Student: The target is an NAD(P)-binding domain-containing protein from Chlamydomonadales, possibly just one domain of it: MGDGRGTRAVVDLLALKGVPVRALARDPSKVAIISGVEAVRGDVTVFASLPPAMDGVSTVVCATGARDPRDPLGPFNVDYQGTLNLIAAARQAGVKHFVFVTSIGADELINPLNLFWGVLFWKRWAEQELQRSGLTYTIVRPGGLKSKLGQGEVAGNVVMASPNTYGFPPAKKSGSILRSQVAEVCVAALSEPAAANKVVEVIAERDAPSRTYAELFSAVNWY

The starting design is an 89-residue minibinder: DDDDDEELEELMASFEELLENKPDKLLDFAKKFLNLLDDDVDFDEEDIRSAIQIHIDLPSSMLKNPKSEEDAADLEQFKSFLRAVLGVQ

Here is the predicted structure of the unmutated complex.
């Protein structure tokens, strides 16, 4: 389930906005050469590689996930333990805000996506560690990720909901969202006070009104 | 691919019925589901069974940071689901 397309969308958006980006990659040569983006070598599963990459970093956006479906411990090692390593390194570096992308359905222990090596379960446990870390965080749980629209398809507008609103149908509503829209949510979270210490579930809806991210984050109630 | 999307939707719709009434079909469901989600890998039953068993066997002591009693119950509930997929106790 993990791919790098979500991380790339965030990097591209930040670069377009002129924000300096340090992109962590196991192979920096595969990071696109973009003005304002510095590729650095690091592996979330190897803690020692992380503190050098965090020097001077004030915010983290983590959208990383296991990429090899043949590795049954991928979500455990990457989504869970790798995220814990990032959280620890972020705390050491004095990171001010940690944005973490997971998924709708993360609260559903009995969800068929967990047949993919517990991916939702391990993402949920990583969320809990972030929430307990003392870092200011925003957890973004997107619906089904799309890279592009089909012919005649409309993107829709982003809607945000409180945790445990969307999930596996029919018990809960499900939905989809463009990776570019998730990137917009993540980048907005870095500058919106209302995004601090919130878990938000996001999908795109054709008939939803257009709202600012300040409005969207503010409407999600803290429980 | 359109045929894969429709097949995936129909398969996902069957999950609750299988879980409730036909748990002996859950492993077959898992094989179909995983192979529809990933075109690059052909998972056979033995691969899936072995991978699920690894998660059932994870001791709570391997996990970082002590967990609350609620977290421990969640892990056991997750493992109980996985045991149902394998048809074991």
């Amino acid at each position: 389930m993990g791919d790098g397309r979500g991380t790339r969308a965030v990097v591209d958006l930040l670069a377009l906005k002129g924000v300096p980006v340090r992109a962590l990659a196991r192979d920096p040569s595969k990071v696109a050469i973009i003005s304002g983006v510095e590729a650095v070598r690091g592996d979330v599963t190897v803690f020692a590689s992380l503190p050098p990459a965090m020097d001077g970093v004030s915010t983290v956006v983590c959208a990383t996930g296991a990429r090899d479906p043949r590795d049954p411990l991928g979500p455990f090692n990457v989504d869970y333990q790798g995220t814990l390593n990032l959280i620890a390194a972020a705390r050491q570096a004095g990171v001010k805000h940690f944005v973490f992308v997971t998924s709708i359905g993360a609260d559903e222990l009995i969800n068929p996506l967990n047949l993919f090596w517990g991916v939702l379960f391990w993402k949920r446990w990583a969320e809990q560690e972030l929430q307990r870390s003392g870092l200011t965080y925003t957890i973004v749980r997107p619906g089904g990720l799309k890279s592009k629209l089909g012919q005649g398809e409309v993107a829709g507008n982003v809607v945000m909901a409180s945790p445990n609103t969307y999930g596996f149908p029919p018990a809960k509503k499900s939905g989809s969202i463009l990776r570019s829209q998730v990137a917009e949510v993540c980048v907005a979270a870095l500058s919106e006070p209302a995004a601090a210490n919130k878990v938000v579930e996001v999908i795109a809806e054709r008939d939803a009104p257009s709202r600012t991210y300040a409005e969207l984050f503010s409407a999600v109630n803290w429980y | 691919d359109d045929d894969d999307d429709e097949e995936l939707e129909e398969l996902m719709a069957s999950f609750e019925e299988l879980l409730e009434n036909k748990p002996d079909k859950l492993l077959d469901f898992a094989k179909k589901f995983l192979n529809l989600l990933d075109d690059d890998v052909d998972f056979d039953e033995e691969d899936i069974r072995s991978a699920i068993q690894i998660h059932i066997d994870l001791p709570s002591s391997m996990l970082k940071n002590p967990k609350s009693e609620e977290d421990a119950a969640d892990l056991e509930q997750f493992k109980s689901f996985l045991r149902a997929v394998l048809g074991v106790q």

Where do they meet?

Tutor: Every structure and outcome here is a computational prediction, and none comes from an assay. The site centres on a greasy stretch of the target, including I110, P112, L115, F116, W117, F121, W122 and W125. Beside it lie the target's P69 to L73 loop and its charged E129 and R132. The binder covers this surface with four helices and their connecting loops.

Student: What's the verdict on L34->W with V41->W?

Tutor: Unfavourable, with weaker predicted binding. In binder helix 2, W34 meets the same target residues as the leucine, F116 and W117. Binder loop residue 41 keeps target P69 but loses R70, and binder D38 slips off P69. The large rings may crowd this corner, though either could be responsible.

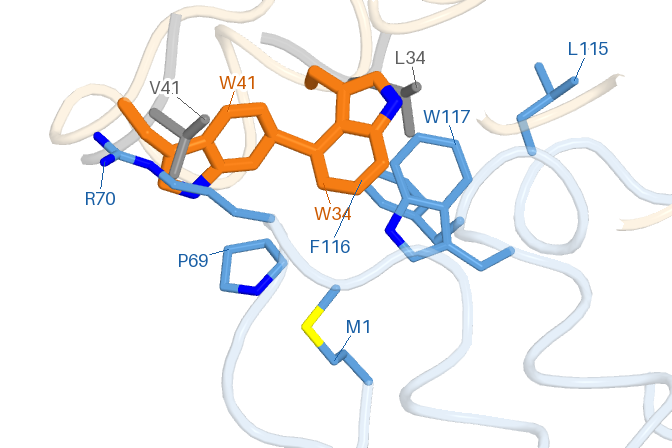
L34->W and V41->W near target P69, R70, F116 and W117, with old side chains gray, new ones orange and target residues blue. Only one of the repeated predictions is pictured each time, with dashes for its possible hydrogen bonds; the text goes by what most predictions agree on, which may be fewer bonds.

Student: Does the N65->Y, F78->A variant hold onto the target as well as before?

Tutor: No, it's predicted to hold on less well. Binder loop residue 65 gives up its hydrogen bond to target E129, though the tyrosine adds packing against L84. In binder helix 4, F78 spans target N114, G118 and F121, while alanine reaches only F121. Either the lost bond or the vacated space could explain it.

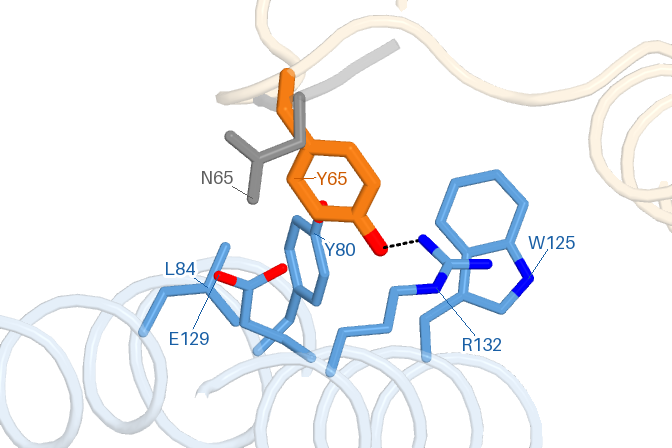
N65->Y beside target Y80, L84 and E129.

Student: Pick the word for L37->Q with I54->R: stronger or weaker?

Tutor: Weaker, by prediction. In binder helix 2, residue 37 leaves target F116 for P69. In helix 3, residue 54 keeps target P72 but loses L73. Both mutations put polar groups against nonpolar surface, which probably repays them poorly for shedding water.

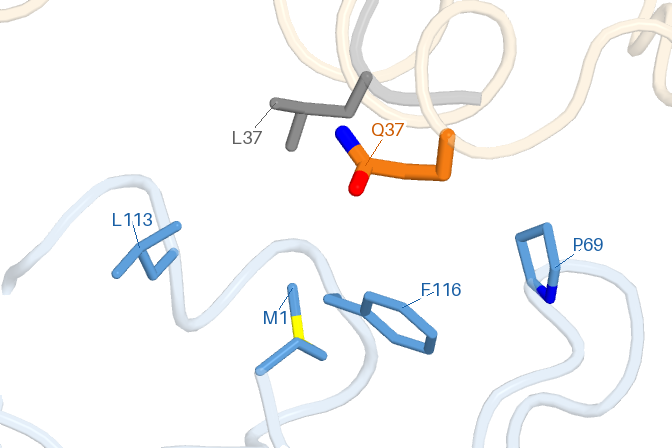
L37->Q near target P69, L113 and F116.

Student: How do you judge L34->V with D74->A?

Tutor: Neutral. Predicted binding is about unchanged. The shorter binder V34 keeps target F116 but no longer reaches W117, and residue 74 in helix 4 trades target L109 for W125. Binder K64 gains a backbone hydrogen bond with target Y80, while binder K67 loses its salt bridge to E129. Gains and losses may cancel.

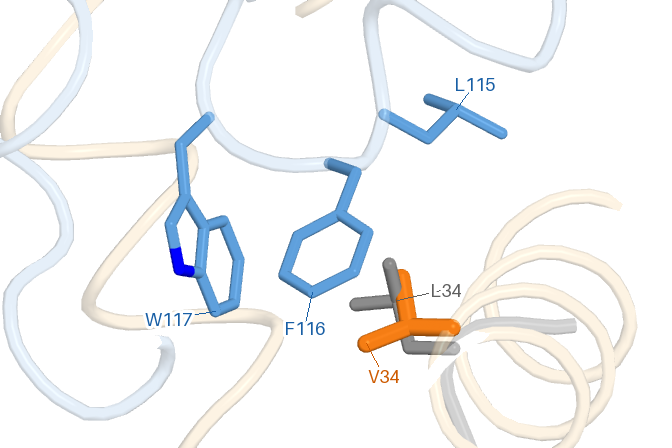
L34->V beside target L115, F116 and W117.

Student: Is the grip as good with E16->F and Q77->W?

Tutor: No, the modelled grip is looser. In binder helix 1, E16 only grazes target P170, whereas F16 lies against I110 and F168. In helix 4, W77 keeps target L109 and adds I110. The contacts don't explain the decline, a reminder that touching more surface needn't mean a better fit.

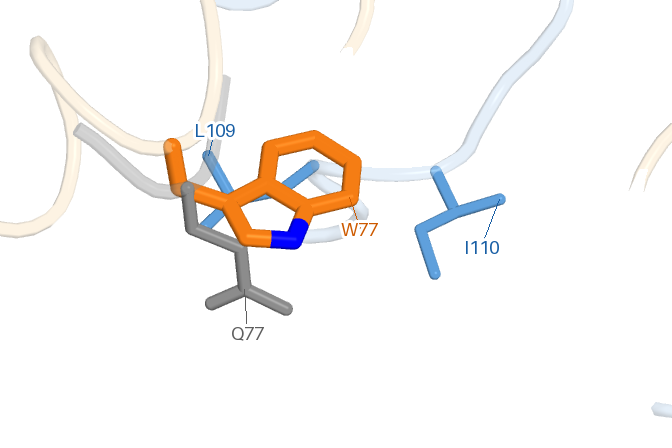
Q77->W next to target L109 and I110.

Student: Stronger or weaker for L19->Y with I54->M?

Tutor: Neither; the predictions are about equal. In binder helix 1, Y19 settles against target I110, which the leucine hardly reaches. Binder M54 keeps target L73 but lets go of P72. Methionine preserves the greasy character of that position, which may be why it is tolerated.

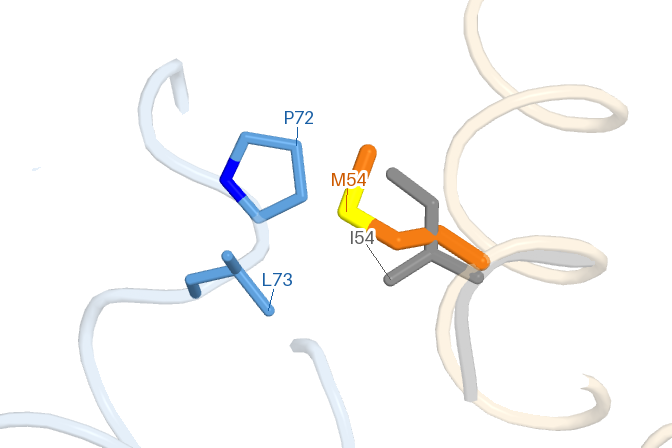
I54->M beside target P72 and L73.

Student: What's the verdict on F43->H with D71->N?

Tutor: Unfavourable: computed binding weakens. Binder loop residue F43 rests on target P69 and W117, which the more polar histidine merely brushes. In helix 4, residue 71 swaps a salt bridge with target R132 for a hydrogen bond to Q128, and binder K67 loses its pairing with target E129. Packing and charge pairing change together, so I can't separate them.

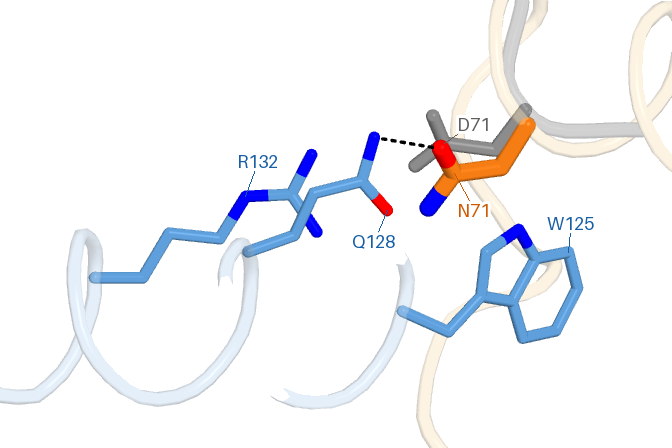
D71->N near target W125, Q128 and R132.

Student: Does D38->S with K67->G hold on as well as the best design so far?

Tutor: Yes, about as well in the model. Both are binder loop positions. S38 touches target P69 as the aspartate does. G67 gives up packing on target W125 and the salt bridge to E129, but also removes a positive charge near target R132. That relief might offset the loss, or the salt bridge may be worth little.

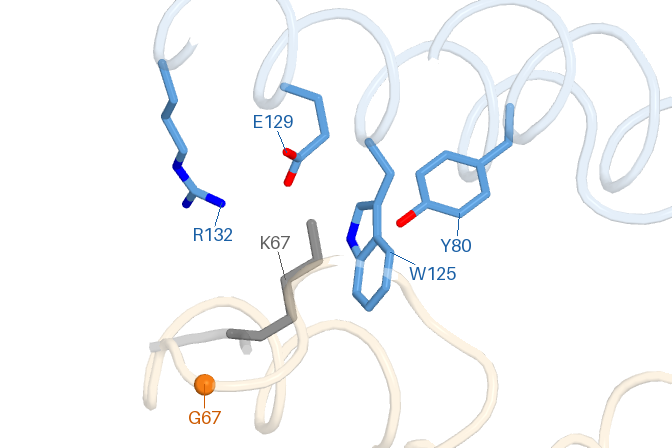
K67->G near target W125, E129 and R132.

Student: Which word fits D38->F with A51->N, stronger or weaker?

Tutor: Stronger, as predicted, so this becomes the best design so far. Binder F38 keeps target P69 and adds F116, replacing a charge with a ring beside nonpolar surface. In helix 3, N51 meets target P72 and W117, just as alanine does. Nearby, binder D40 gains a backbone hydrogen bond with target R70, and binder H55 shifts a hydrogen bond from target P72 to W122. F38 is a plausible cause, but N51 may contribute.

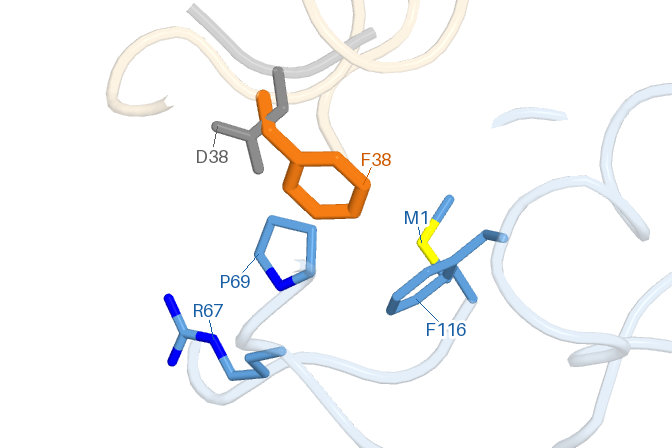
D38->F beside target R67, P69 and F116.

Student: With those carried forward, what's the ruling on D5->E and M62->L?

Tutor: Neutral, with predicted binding much the same. Near the binder's N-terminus, D5 has no lasting target contact and E5 only skims target K146. Binder loop residue 62 lies against target F76 as either methionine or leucine. Both swaps conserve the chemistry.

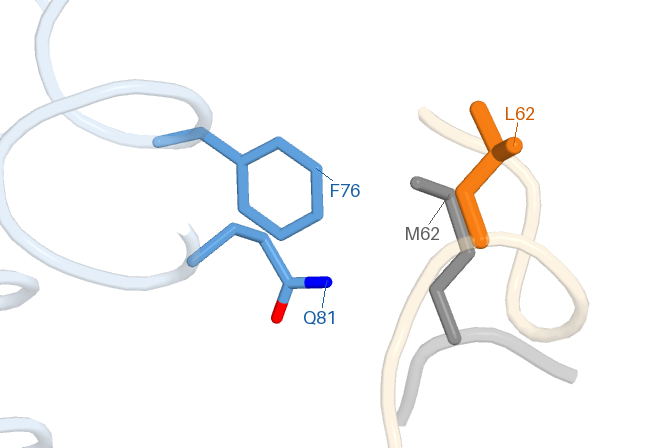
M62->L near target F76 and Q81.

Student: Does the F33->Y, F38->Y variant keep as firm a hold?

Tutor: No, its predicted hold is weaker. In binder helix 2, Y33 keeps target P112 and L113 but loses L115. Binder Y38 still meets target P69 and F116, while the hydrogen bonds from binder D40 to target R70 and binder H55 to target W122 disappear. Each mutation adds a hydroxyl, which may be awkward to accommodate against greasy surface.

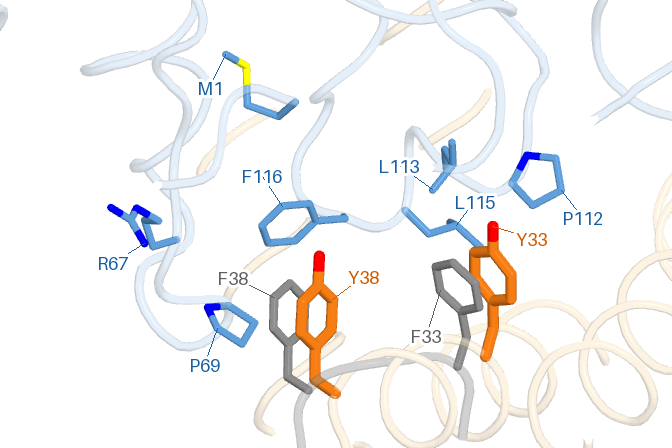
F33->Y and F38->Y near target P69, P112, L113, L115 and F116.

Student: F38->V with A84->K: stronger or weaker?

Tutor: Neither; computed binding is about level. Binder V38 still reaches target P69 and F116, and residue 84 in helix 4 stays clear of the target before and after. This suggests position 38 can manage without an aromatic ring.

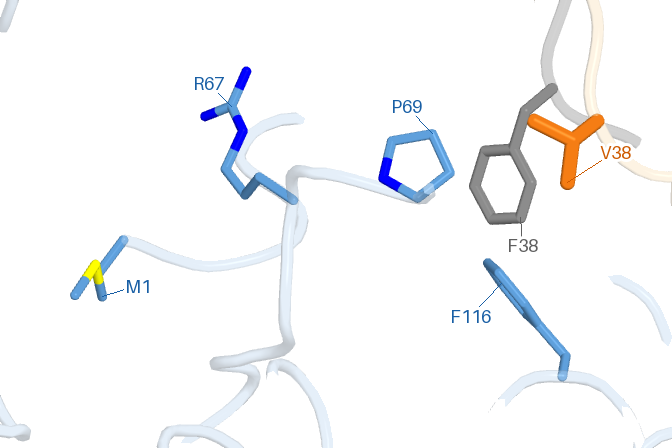
F38->V beside target P69 and F116.

Student: And the verdict on D1->N with F38->L?

Tutor: Neutral. Modelled binding hardly moves. The binder's first residue loses a fleeting contact with target R5, and binder L38 covers target P69 and F116 as phenylalanine does. Nonpolar side chains of several sizes seem to serve there.

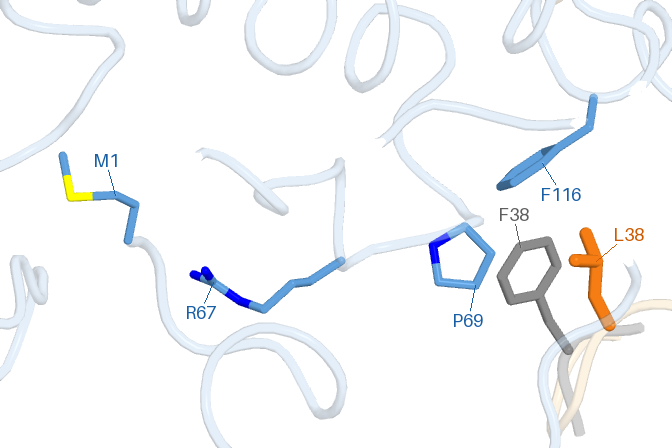
F38->L beside target P69 and F116.

Student: Does M62->L with L82->F hold onto the target as well?

Tutor: Yes, and it's predicted to hold even better, making this the best design so far. Binder residue 62 stays on target F76. In helix 4, L82 makes no steady target contact, but F82 reaches W117 and G118. Glycine has no side chain, so a ring can approach the backbone there. Binder H55 also moves its hydrogen bonding from target W117 and W122 to the backbone of P72. Since M62->L appears in an earlier neutral variant, F82 is the likelier source of the gain.

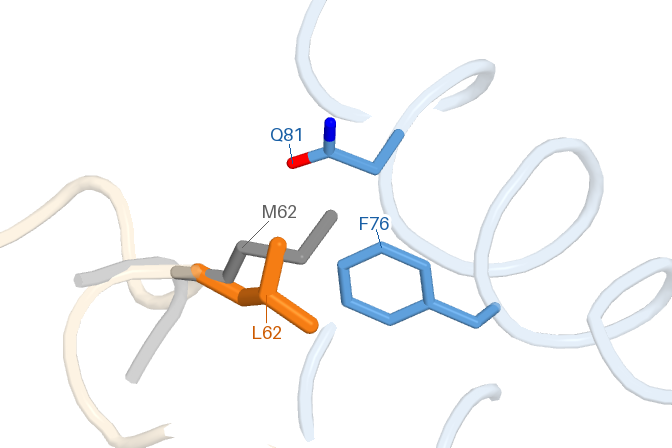
M62->L with target F76 and Q81.

Student: Building on that design, is L18->I with Q77->E stronger or weaker?

Tutor: Neither; they're expected to bind about equally. Residue 18 in binder helix 1 stays off the target, and binder residue 77 now only grazes target L109, whether glutamine or glutamate. Neither position has much contact to lose.

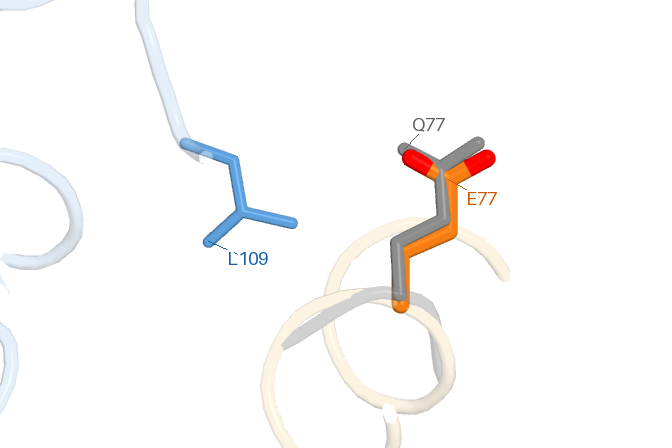
Q77->E near target L109.

Student: What's your call on D3->E with D71->Y?

Tutor: Neutral, with no clear change in predicted binding. Binder residue 3 remains away from the target. Binder Y71 keeps the packing on target W125 and replaces the salt bridge to R132 with hydrogen bonds to E129 and R132. A negative charge therefore seems optional here, perhaps because the hydroxyl supplies other polar contacts.

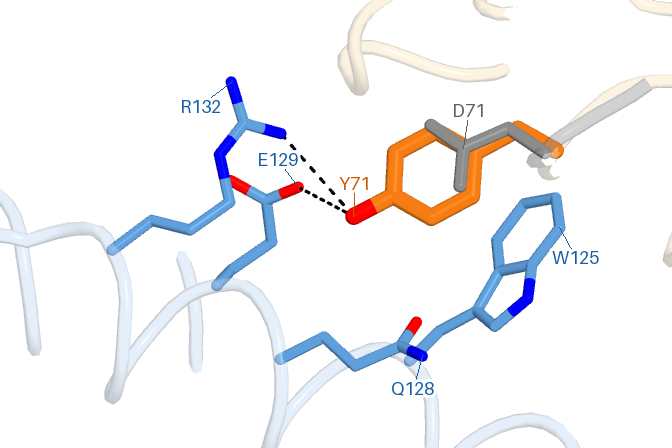
D71->Y near target W125, E129 and R132.

Student: Is the hold as good with L58->I and F82->V?

Tutor: No, it's poorer in the model. Binder loop residue L58 leans on target W122, whereas isoleucine, branching closer to the backbone, just brushes L73. Binder V82 falls short of target W117 and G118. That fits the idea that F82 helps, although the loss at 58 could matter too.

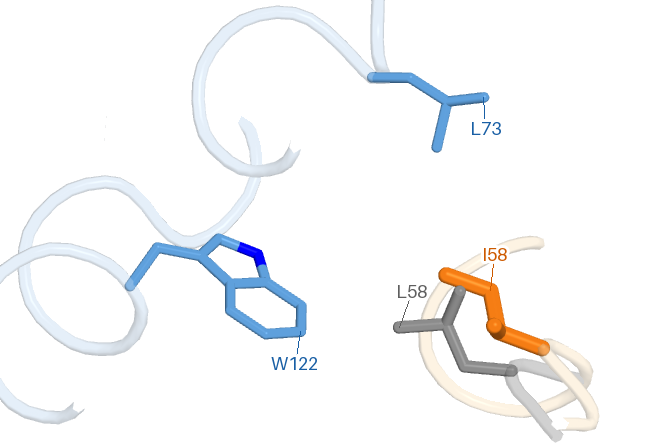
L58->I near target L73 and W122.

Student: Pick the word for F29->L with F38->Y: stronger or weaker?

Tutor: Weaker, the prediction says. In binder helix 2, F29 rests on target P112 and L115, but leucine scarcely reaches L115 and misses P112. Binder Y38 retains target P69 and F116. The lost packing is a reasonable explanation, yet both variants with Y38 fare worse, so its hydroxyl remains a suspect.

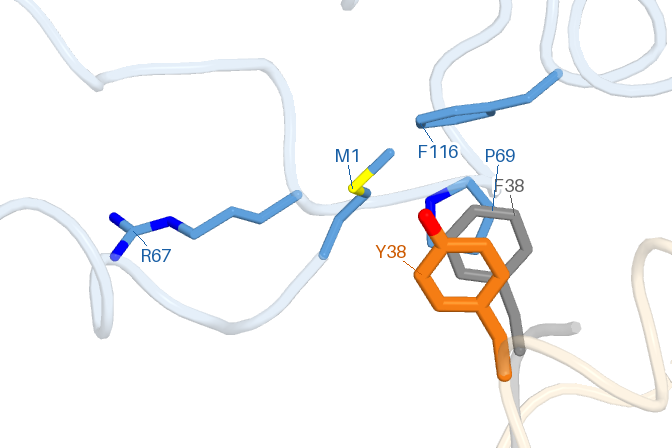
F38->Y near target R67, P69 and F116.

Student: Which design comes out best overall?

Tutor: The one carrying D38->F, A51->N, M62->L and L82->F. It is predicted to bind better than the start, with a confidently modelled interface: DDDDDEELEELMASFEELLENKPDKLLDFAKKFLNLLFDDVDFDEEDIRSNIQIHIDLPSSLLKNPKSEEDAADLEQFKSFFRAVLGVQ

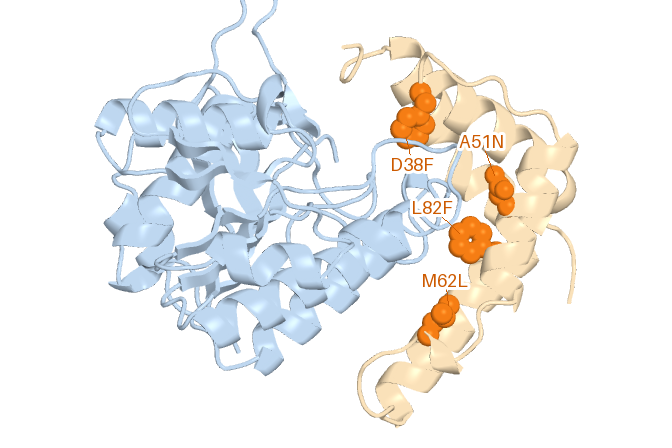
The final complex, with the target pale blue, the binder pale orange and side chains that differ from the start as orange spheres.

Student: So what does this target want from a binder?

Tutor: The predictions favour broad, well-fitted nonpolar packing. Binder F15, F29, F33 and F81 cover the target's I110 to L115 stretch, while F78 and F82 lie over G118 and its aromatic neighbours. Against target P69 and F116, binder position 38 does well with phenylalanine, leucine or valine. Along the target's P69 to L73 loop, the favoured design keeps binder V41, F43, N51 and a greasy residue at 54, with H55 bonding to the backbone of target P72 and L58 resting on target W122.

At the polar edge, it keeps binder N65 bonded to target E129 and a partner for target R132 at binder 71, either aspartate or tyrosine. Individual salt bridges look replaceable.

The predictions discourage shrinking the binder's rings at 29, 78 or 82, adding polar groups at 33, 37, 38, 43 or 54, and introducing large aromatics at 16, 34, 41 or 77. These mutations all come in pairs, so each warning about a single position is an inference.